The starting design was an 85-residue minibinder against a bacterial type II toxin-antitoxin system toxin of the RelE/ParE family.

Target: MGLDRWYQLYHHKRMRNTRPISWIKAARKDFQKFPKEAQEIVLDALTIAAEGAKSSLTKPFKGIGSGVFEIALPFKGDAYRTIYAVQLGEAIWVIHAFQKKSPKGIKTPQQEVEVIKARLKRLKEELS

Starting design: EELTYDEVFELAEKNPELKKFLMAMFSYLDQYENGEISKDELQAKLQAVLDEAQKSPDKEVRQSAIFMMSQLAQEYGIIVVVDVD

Structure prediction before any mutation:
């Protein structure tokens, strides 16, 4: 098999303590619309999540099931949300990213919840 | 039903389409390690292979390619993007 060399190289290198961070395409596109400094803060929080911990900005995302989390970032008067899941394989999956239209409200709009549910369902179907 | 590294390589022995995509990924890794392409170029080339694998009607190919890309992303500090919309 032409892959034997790569198998031997990677078989011993998979001793790692962090999960890879993976993105749904549309979620990454929406995340890239955040201000650059806000993107950096969220990426730091995702890195902490990849290491198995939770940043101070991170809370469980209720109403969808276990293993879904929200990074809630207030930034210069705006409210940015990034939703990720820890459940399929070894990866963290970033499911959705959006700016709340009503920065003072704490509740996620129902239309954003439906996007998260649909994407999580489709991702689970693809990975299982 | 979690894939493992060992299982993906075993599947590639039985699935020529999967083997093709894995060989492409590792060929670009060779180019990167030899200094022939930059990390940004590696990112773009690996993502293009994943995007093509995602067009396969074979779920085993799609699932295994995502798994392998995720493993390489962690090792090389690259990003994995999947379209489910």
């Amino acid at each position: 098999m032409g892959l034997d060399r790569w198998y031997q190289l990677y078989h011993h290198k998979r001793m790692r303590n962090t999960r890879p961070i993976s993105w749904i395409k549309a979620a990454r596109k929406d995340f890239q619309k955040f201000p650059k400094e806000a993107q950096e803060i969220v990426l730091d929080a995702l890195t902490i999540a990849a290491e198995g911990a939770k940043s101070s900005l991170t809370k469980p995302f209720k109403g969808i099931g276990s293993g879904v989390f929200e990074i809630a970032l207030p930034f210069k008067g705006d409210a940015y949300r990034t939703i990720y899941a820890v459940q399929l394989g070894e990866a963290i999956w970033v499911i959705h990213a959006f700016q709340k239209k009503s920065p003072k409200g704490i509740k996620t709009p129902q239309q954003e919840v439906e996007v998260i549910k649909a994407r999580l369902k489709r991702l689970k179907e693809e990975l299982s | 039903e979690e894939l493992t590294y060992d299982e993906v390589f075993e599947l590639a022995e039985k699935n020529p389409e999967l083997k093709k995509f894995l060989m492409a990924m590792f060929s670009y890794l060779d180019q990167y390690e030899n200094g022939e392409i930059s990390k940004d170029e590696l990112q773009a080339k690996l993502q293009a292979v994943l995007d093509e694998a995602q067009k396969s009607p074979d779920k085993e190919v799609r699932q295994s390619a995502i798994f392998m890309m995720s493993q390489l992303a962690q090792e090389y500090g690259i990003i994995v993007v999947v379209d489910v919309d």

The binder's first two helices lay against the target's N-terminal helix, around target L3, W6, Y7 and Y10. Binder helix 4 reached from the target's C-terminus to the loop around target P20, and a short binder strand paired with the target strand at W23. All structures and binding changes described here were predicted by computation, and none was observed experimentally.

Following Y5F, in helix 1, the target was predicted to be bound about as well as by the starting design, which remained the incumbent, or best design so far. Phenylalanine kept the packing on target Y7, Y10 and H11 but lost R14, suggesting that the hydroxyl added little.

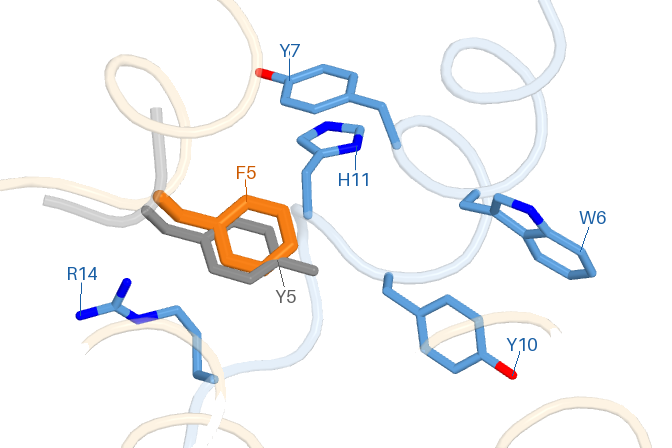
Y5F beside target Y7, Y10, H11 and R14, with the old side chain gray, the new one orange and target residues blue. Here and below, any dashes link polar atoms that lie close in one sampled model; the discussion ignores those that don't recur across predictions.

For predicted binding, Q63R in helix 4 was beneficial, and this mutant became the incumbent. Glutamine had touched target L127 and hydrogen-bonded to its backbone, whereas arginine lay against S128. Elsewhere, binder E75 gained a salt bridge to target R14. A positive side chain may suit the target's acidic C-terminal end.

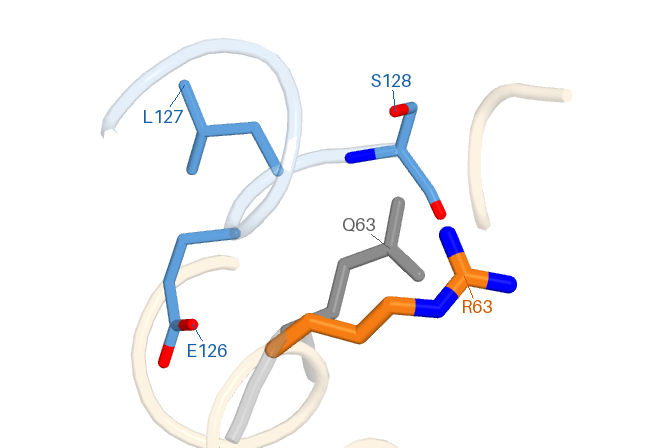
Q63R near target E126, L127 and S128.

L22N, in helix 2, left computed affinity essentially as it was and was not kept. Asparagine gave up leucine's contact with target L3, as did binder K19 and M23, so this hydrophobic packing appeared dispensable.

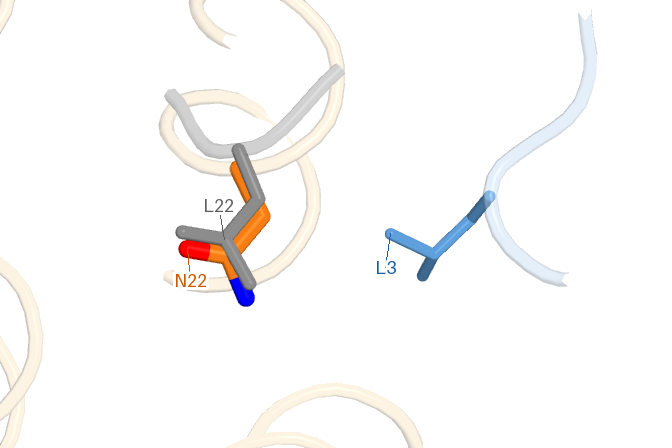
L22N beside target L3.

Judged against the incumbent, M23H, L29F and E75D together made no appreciable difference to modelled binding and were set aside. In helix 2, position 23 shifted from target L3 to W6, and position 29 from W6 to Y10. In helix 4, the shorter acid traded a salt bridge with target R14 for one with K13. These exchanges may have balanced out.

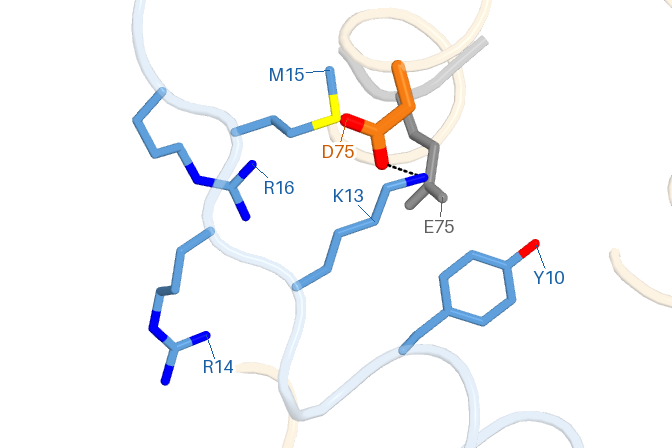
E75D among target Y10, K13 and R14.

After D85I, at the binder's last residue, the target was expected to be bound less well than by the incumbent. Aspartate had formed salt bridges with target R119 and R122, while isoleucine offered only a backbone hydrogen bond to R122. These arginines seemed to need an acidic partner, and D85 stayed.

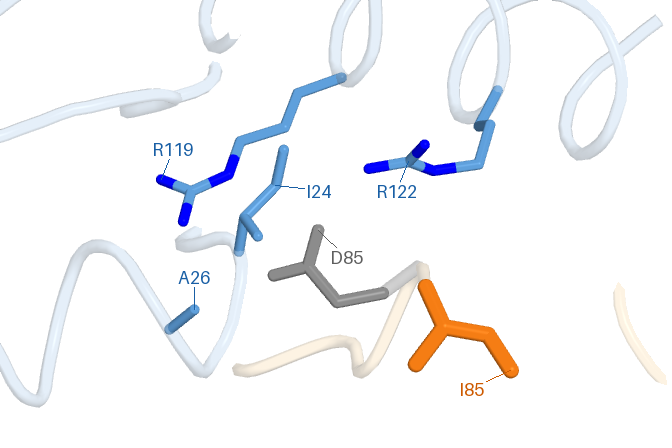
D85I near target R119 and R122.

S70V, in helix 4, benefited predicted binding and was carried forward. Serine had only grazed target P20. Valine also brushed target S22, A91 and W93, and binder A73 settled against P20. A somewhat larger, nonpolar side chain probably fitted this largely hydrophobic patch better.

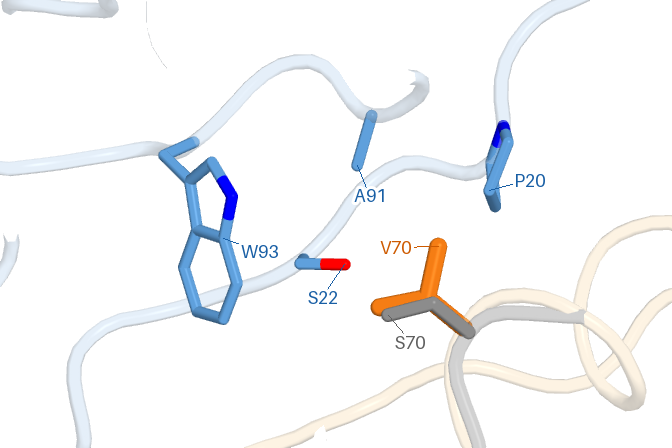
S70V among target P20, S22, A91 and W93.

The combination of Y5L, L29A and E75R improved computed affinity and became the incumbent. Leucine touched target H11 as well as Y10, while alanine relinquished target W6. Glutamate 75 had by now only skimmed target R16, whereas arginine lay against target L9 and Y10, despite the nearby positive K13. Binder V80 also gained a backbone hydrogen bond to target I21. Better packing and strand pairing may have helped, but no single change could be credited.

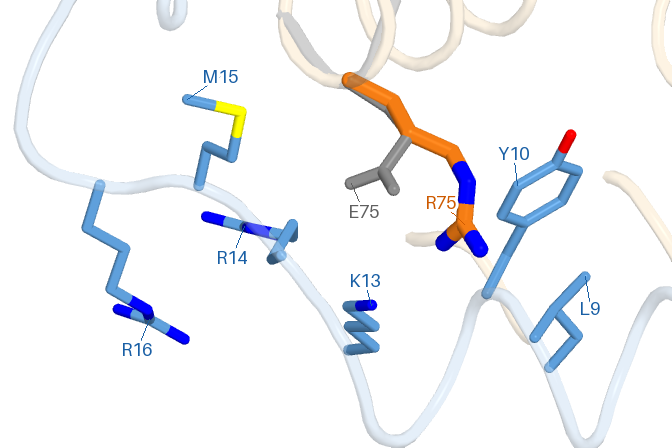
E75R beside target L9, Y10 and K13.

Compared with the incumbent, Q74R in helix 4 conferred no clear change in predicted binding and was not adopted. Arginine still touched target M15 and P20, exchanged a hydrogen bond to the T18 backbone for bonds with R16, and formed a salt bridge with E90. The cost of desolvating charges may have offset the new pairing.

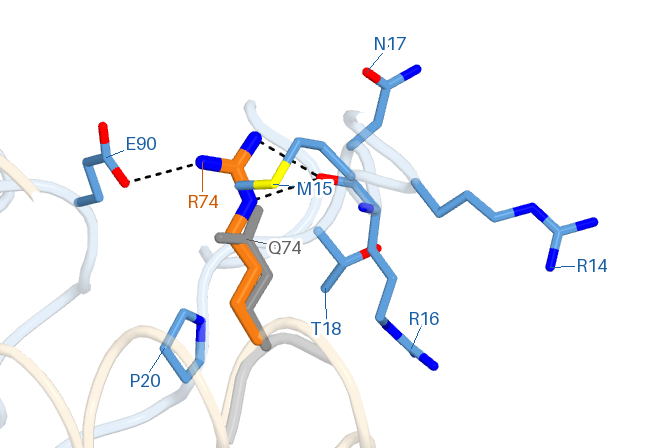
Q74R among target M15, R16, T18, P20 and E90.

With D30Q, in helix 2, the target was predicted to be held about as well as before, so the incumbent stood. Glutamine stayed against target W6 but lost the salt bridge to R5, which apparently contributed little.

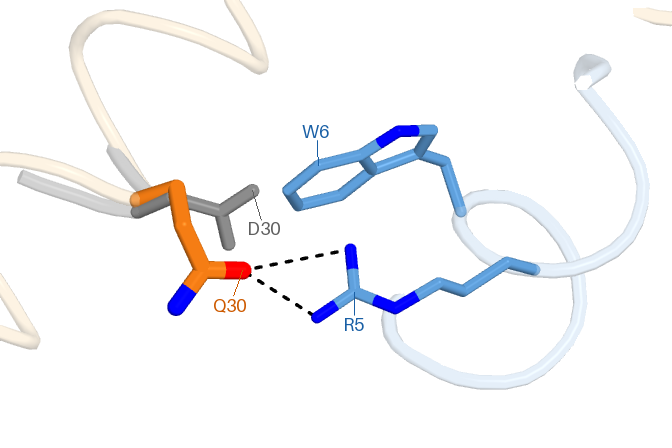
D30Q beside target R5 and W6.

Together, F26A, R62P and R75K were severely detrimental to modelled binding and were rejected. Alanine in helix 2 kept target W6 but lost the ring's contacts with L3 and Y10, and lysine kept target Y10 but not L9. Proline abolished the salt bridge to target E126, and binder K59 lost its hydrogen bonds to the target's C-terminal backbone. Lost aromatic packing and proline's disturbance of helix 4 were both plausible causes, which this mutant could not separate.

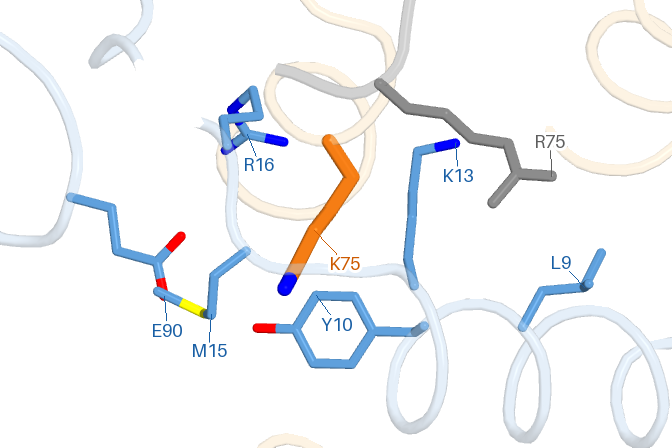
R75K near target L9, Y10 and K13.

F9W, in helix 1, left predicted affinity about the same and was not retained. The larger ring kept target L3 and Y7 but lost W6, while binder D6 gained a hydrogen bond to target H11. Extra bulk seemed to offer no net advantage.

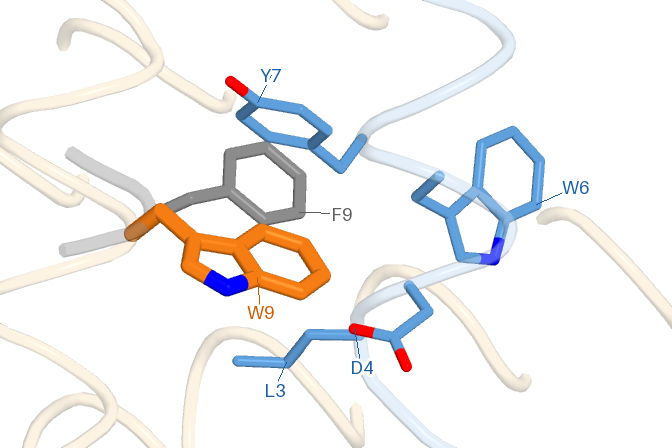
F9W among target L3, W6 and Y7.

Relative to the incumbent, Q74Y diminished computed binding, so glutamine stayed. Tyrosine lay against target R16, P20 and E90, giving up M15 and the hydrogen bond to T18. Arginine had lost that bond without penalty, but had kept M15 and added a salt bridge. A rigid ring may have been less able to compensate along this loop.

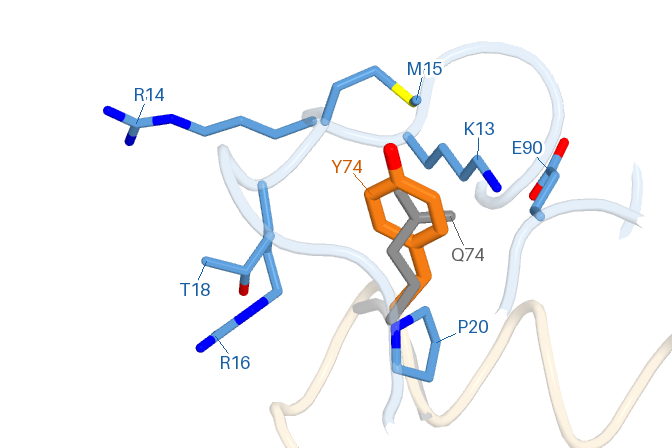
Q74Y among target M15, R16, T18, P20 and E90.

Following F26Y, the target was expected to be bound as well as by the incumbent, which kept its place. Tyrosine lost target L3 but preserved the packing on W6 and Y10, suggesting that either aromatic ring could serve.

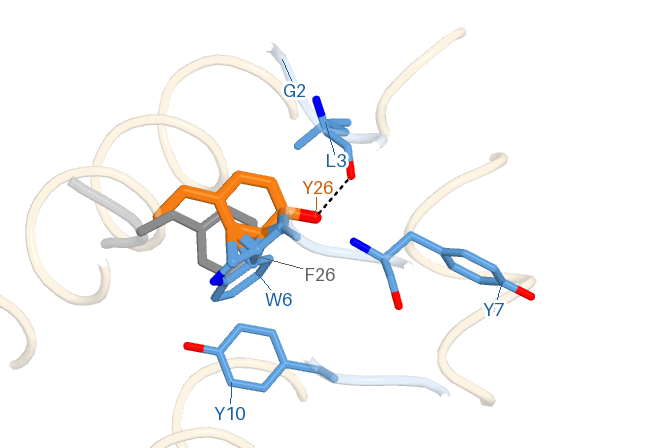
F26Y beside target L3, W6 and Y10.

As far as predicted binding went, K19A, D30K and Q74R were jointly neutral and were not carried forward. Alanine in helix 2 scarcely reached target L3, and lysine 30 put a like charge beside target R5 in place of a salt bridge. Arginine 74 again paired with target E90, and binder E33 paired with target K13, perhaps offsetting those losses.

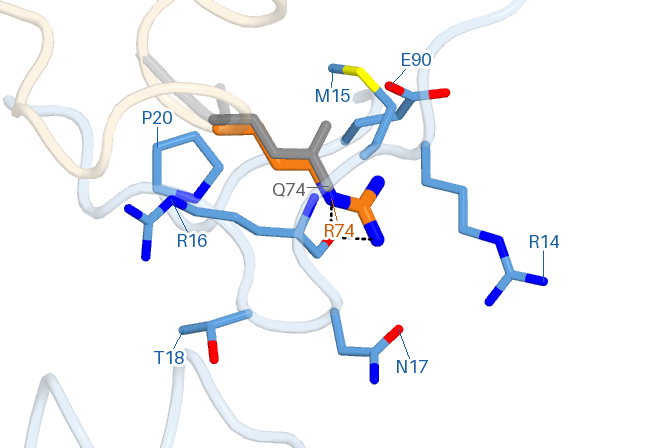
Q74R near target M15, R16, P20 and E90.

The mutant carrying F26N, A29F and L72P had weaker modelled affinity and was discarded. Asparagine replaced the ring's packing on target L3, W6 and Y10 with hydrogen bonds to R5. Phenylalanine 29 lay against target R5 and W6, and position 72 moved from target Y10 to W6. The new contacts may not have repaid the lost hydrophobic packing or the strain of proline in helix 4.

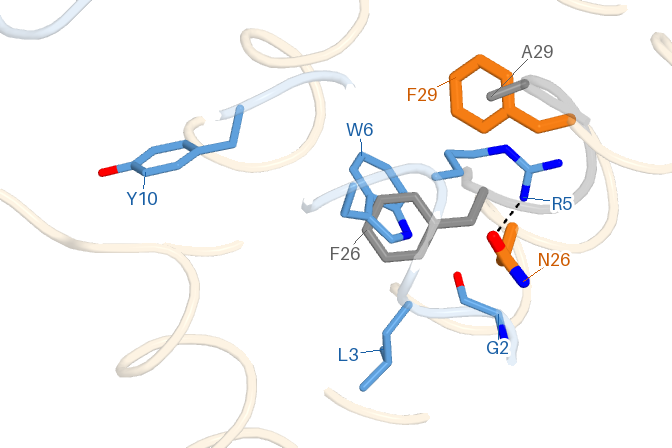
F26N and A29F among target L3, R5, W6 and Y10.

Judged against the incumbent, R62V conferred poorer predicted binding and was not kept. Valine still touched target E126 but could not form the salt bridge, and binder K59 again lost its hydrogen bonds to the backbone of target E125 and S128. As the mutant containing R62P had also suggested, arginine probably anchored this end of helix 4.

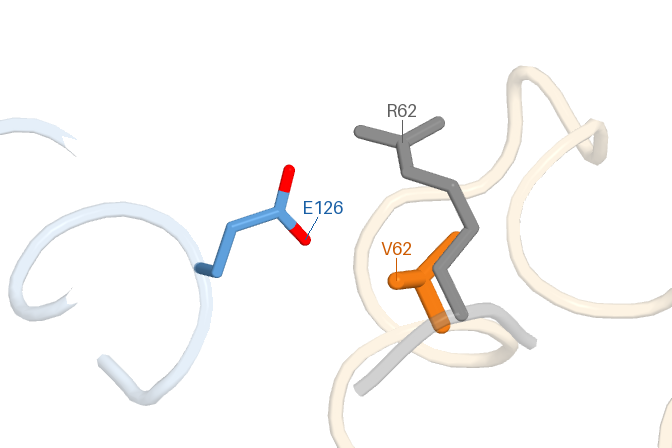
R62V beside target E126.

The best design overall carried Y5L, L29A, Q63R, S70V and E75R, and was predicted to bind far better than the start.

Final design: EELTLDEVFELAEKNPELKKFLMAMFSYADQYENGEISKDELQAKLQAVLDEAQKSPDKEVRRSAIFMMVQLAQRYGIIVVVDVD

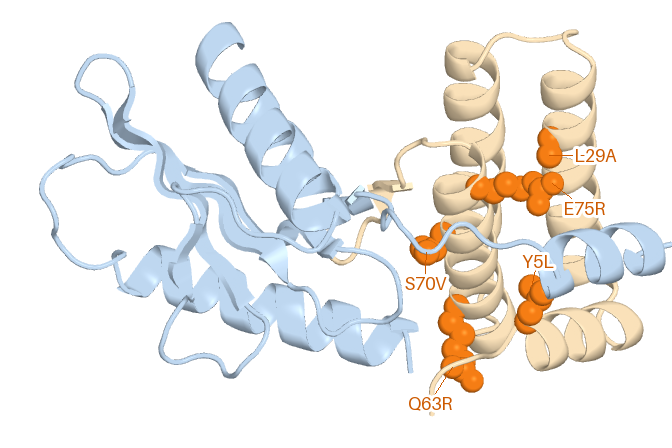
The final complex, with the target pale blue, the binder pale orange and the side chains that differ from the start as orange spheres.

For this target, the predictions favored complementary charges near its C-terminus: arginine at binder positions 62 and 63, beside target E126 to S128, and aspartate at 85, facing target R119 and R122. They also favored a small hydrophobic residue, valine, at binder position 70, and flexible glutamine or arginine at 74. Binder V80 and V82 supplied the backbone pairing with the target's strand, although neither was varied.

Against the target's N-terminal helix, the favored designs kept an aromatic ring at binder position 26, while leucine 5, alanine 29 and arginine 75 were supported only as a set. Binder positions 9, 22 and 30 tolerated the substitutions tried. The predictions argued against hydrophobic replacements for the charges at 62 and 85, against tyrosine at 74 and, less certainly because the changes came together, against removing the ring at 26 or placing proline in helix 4.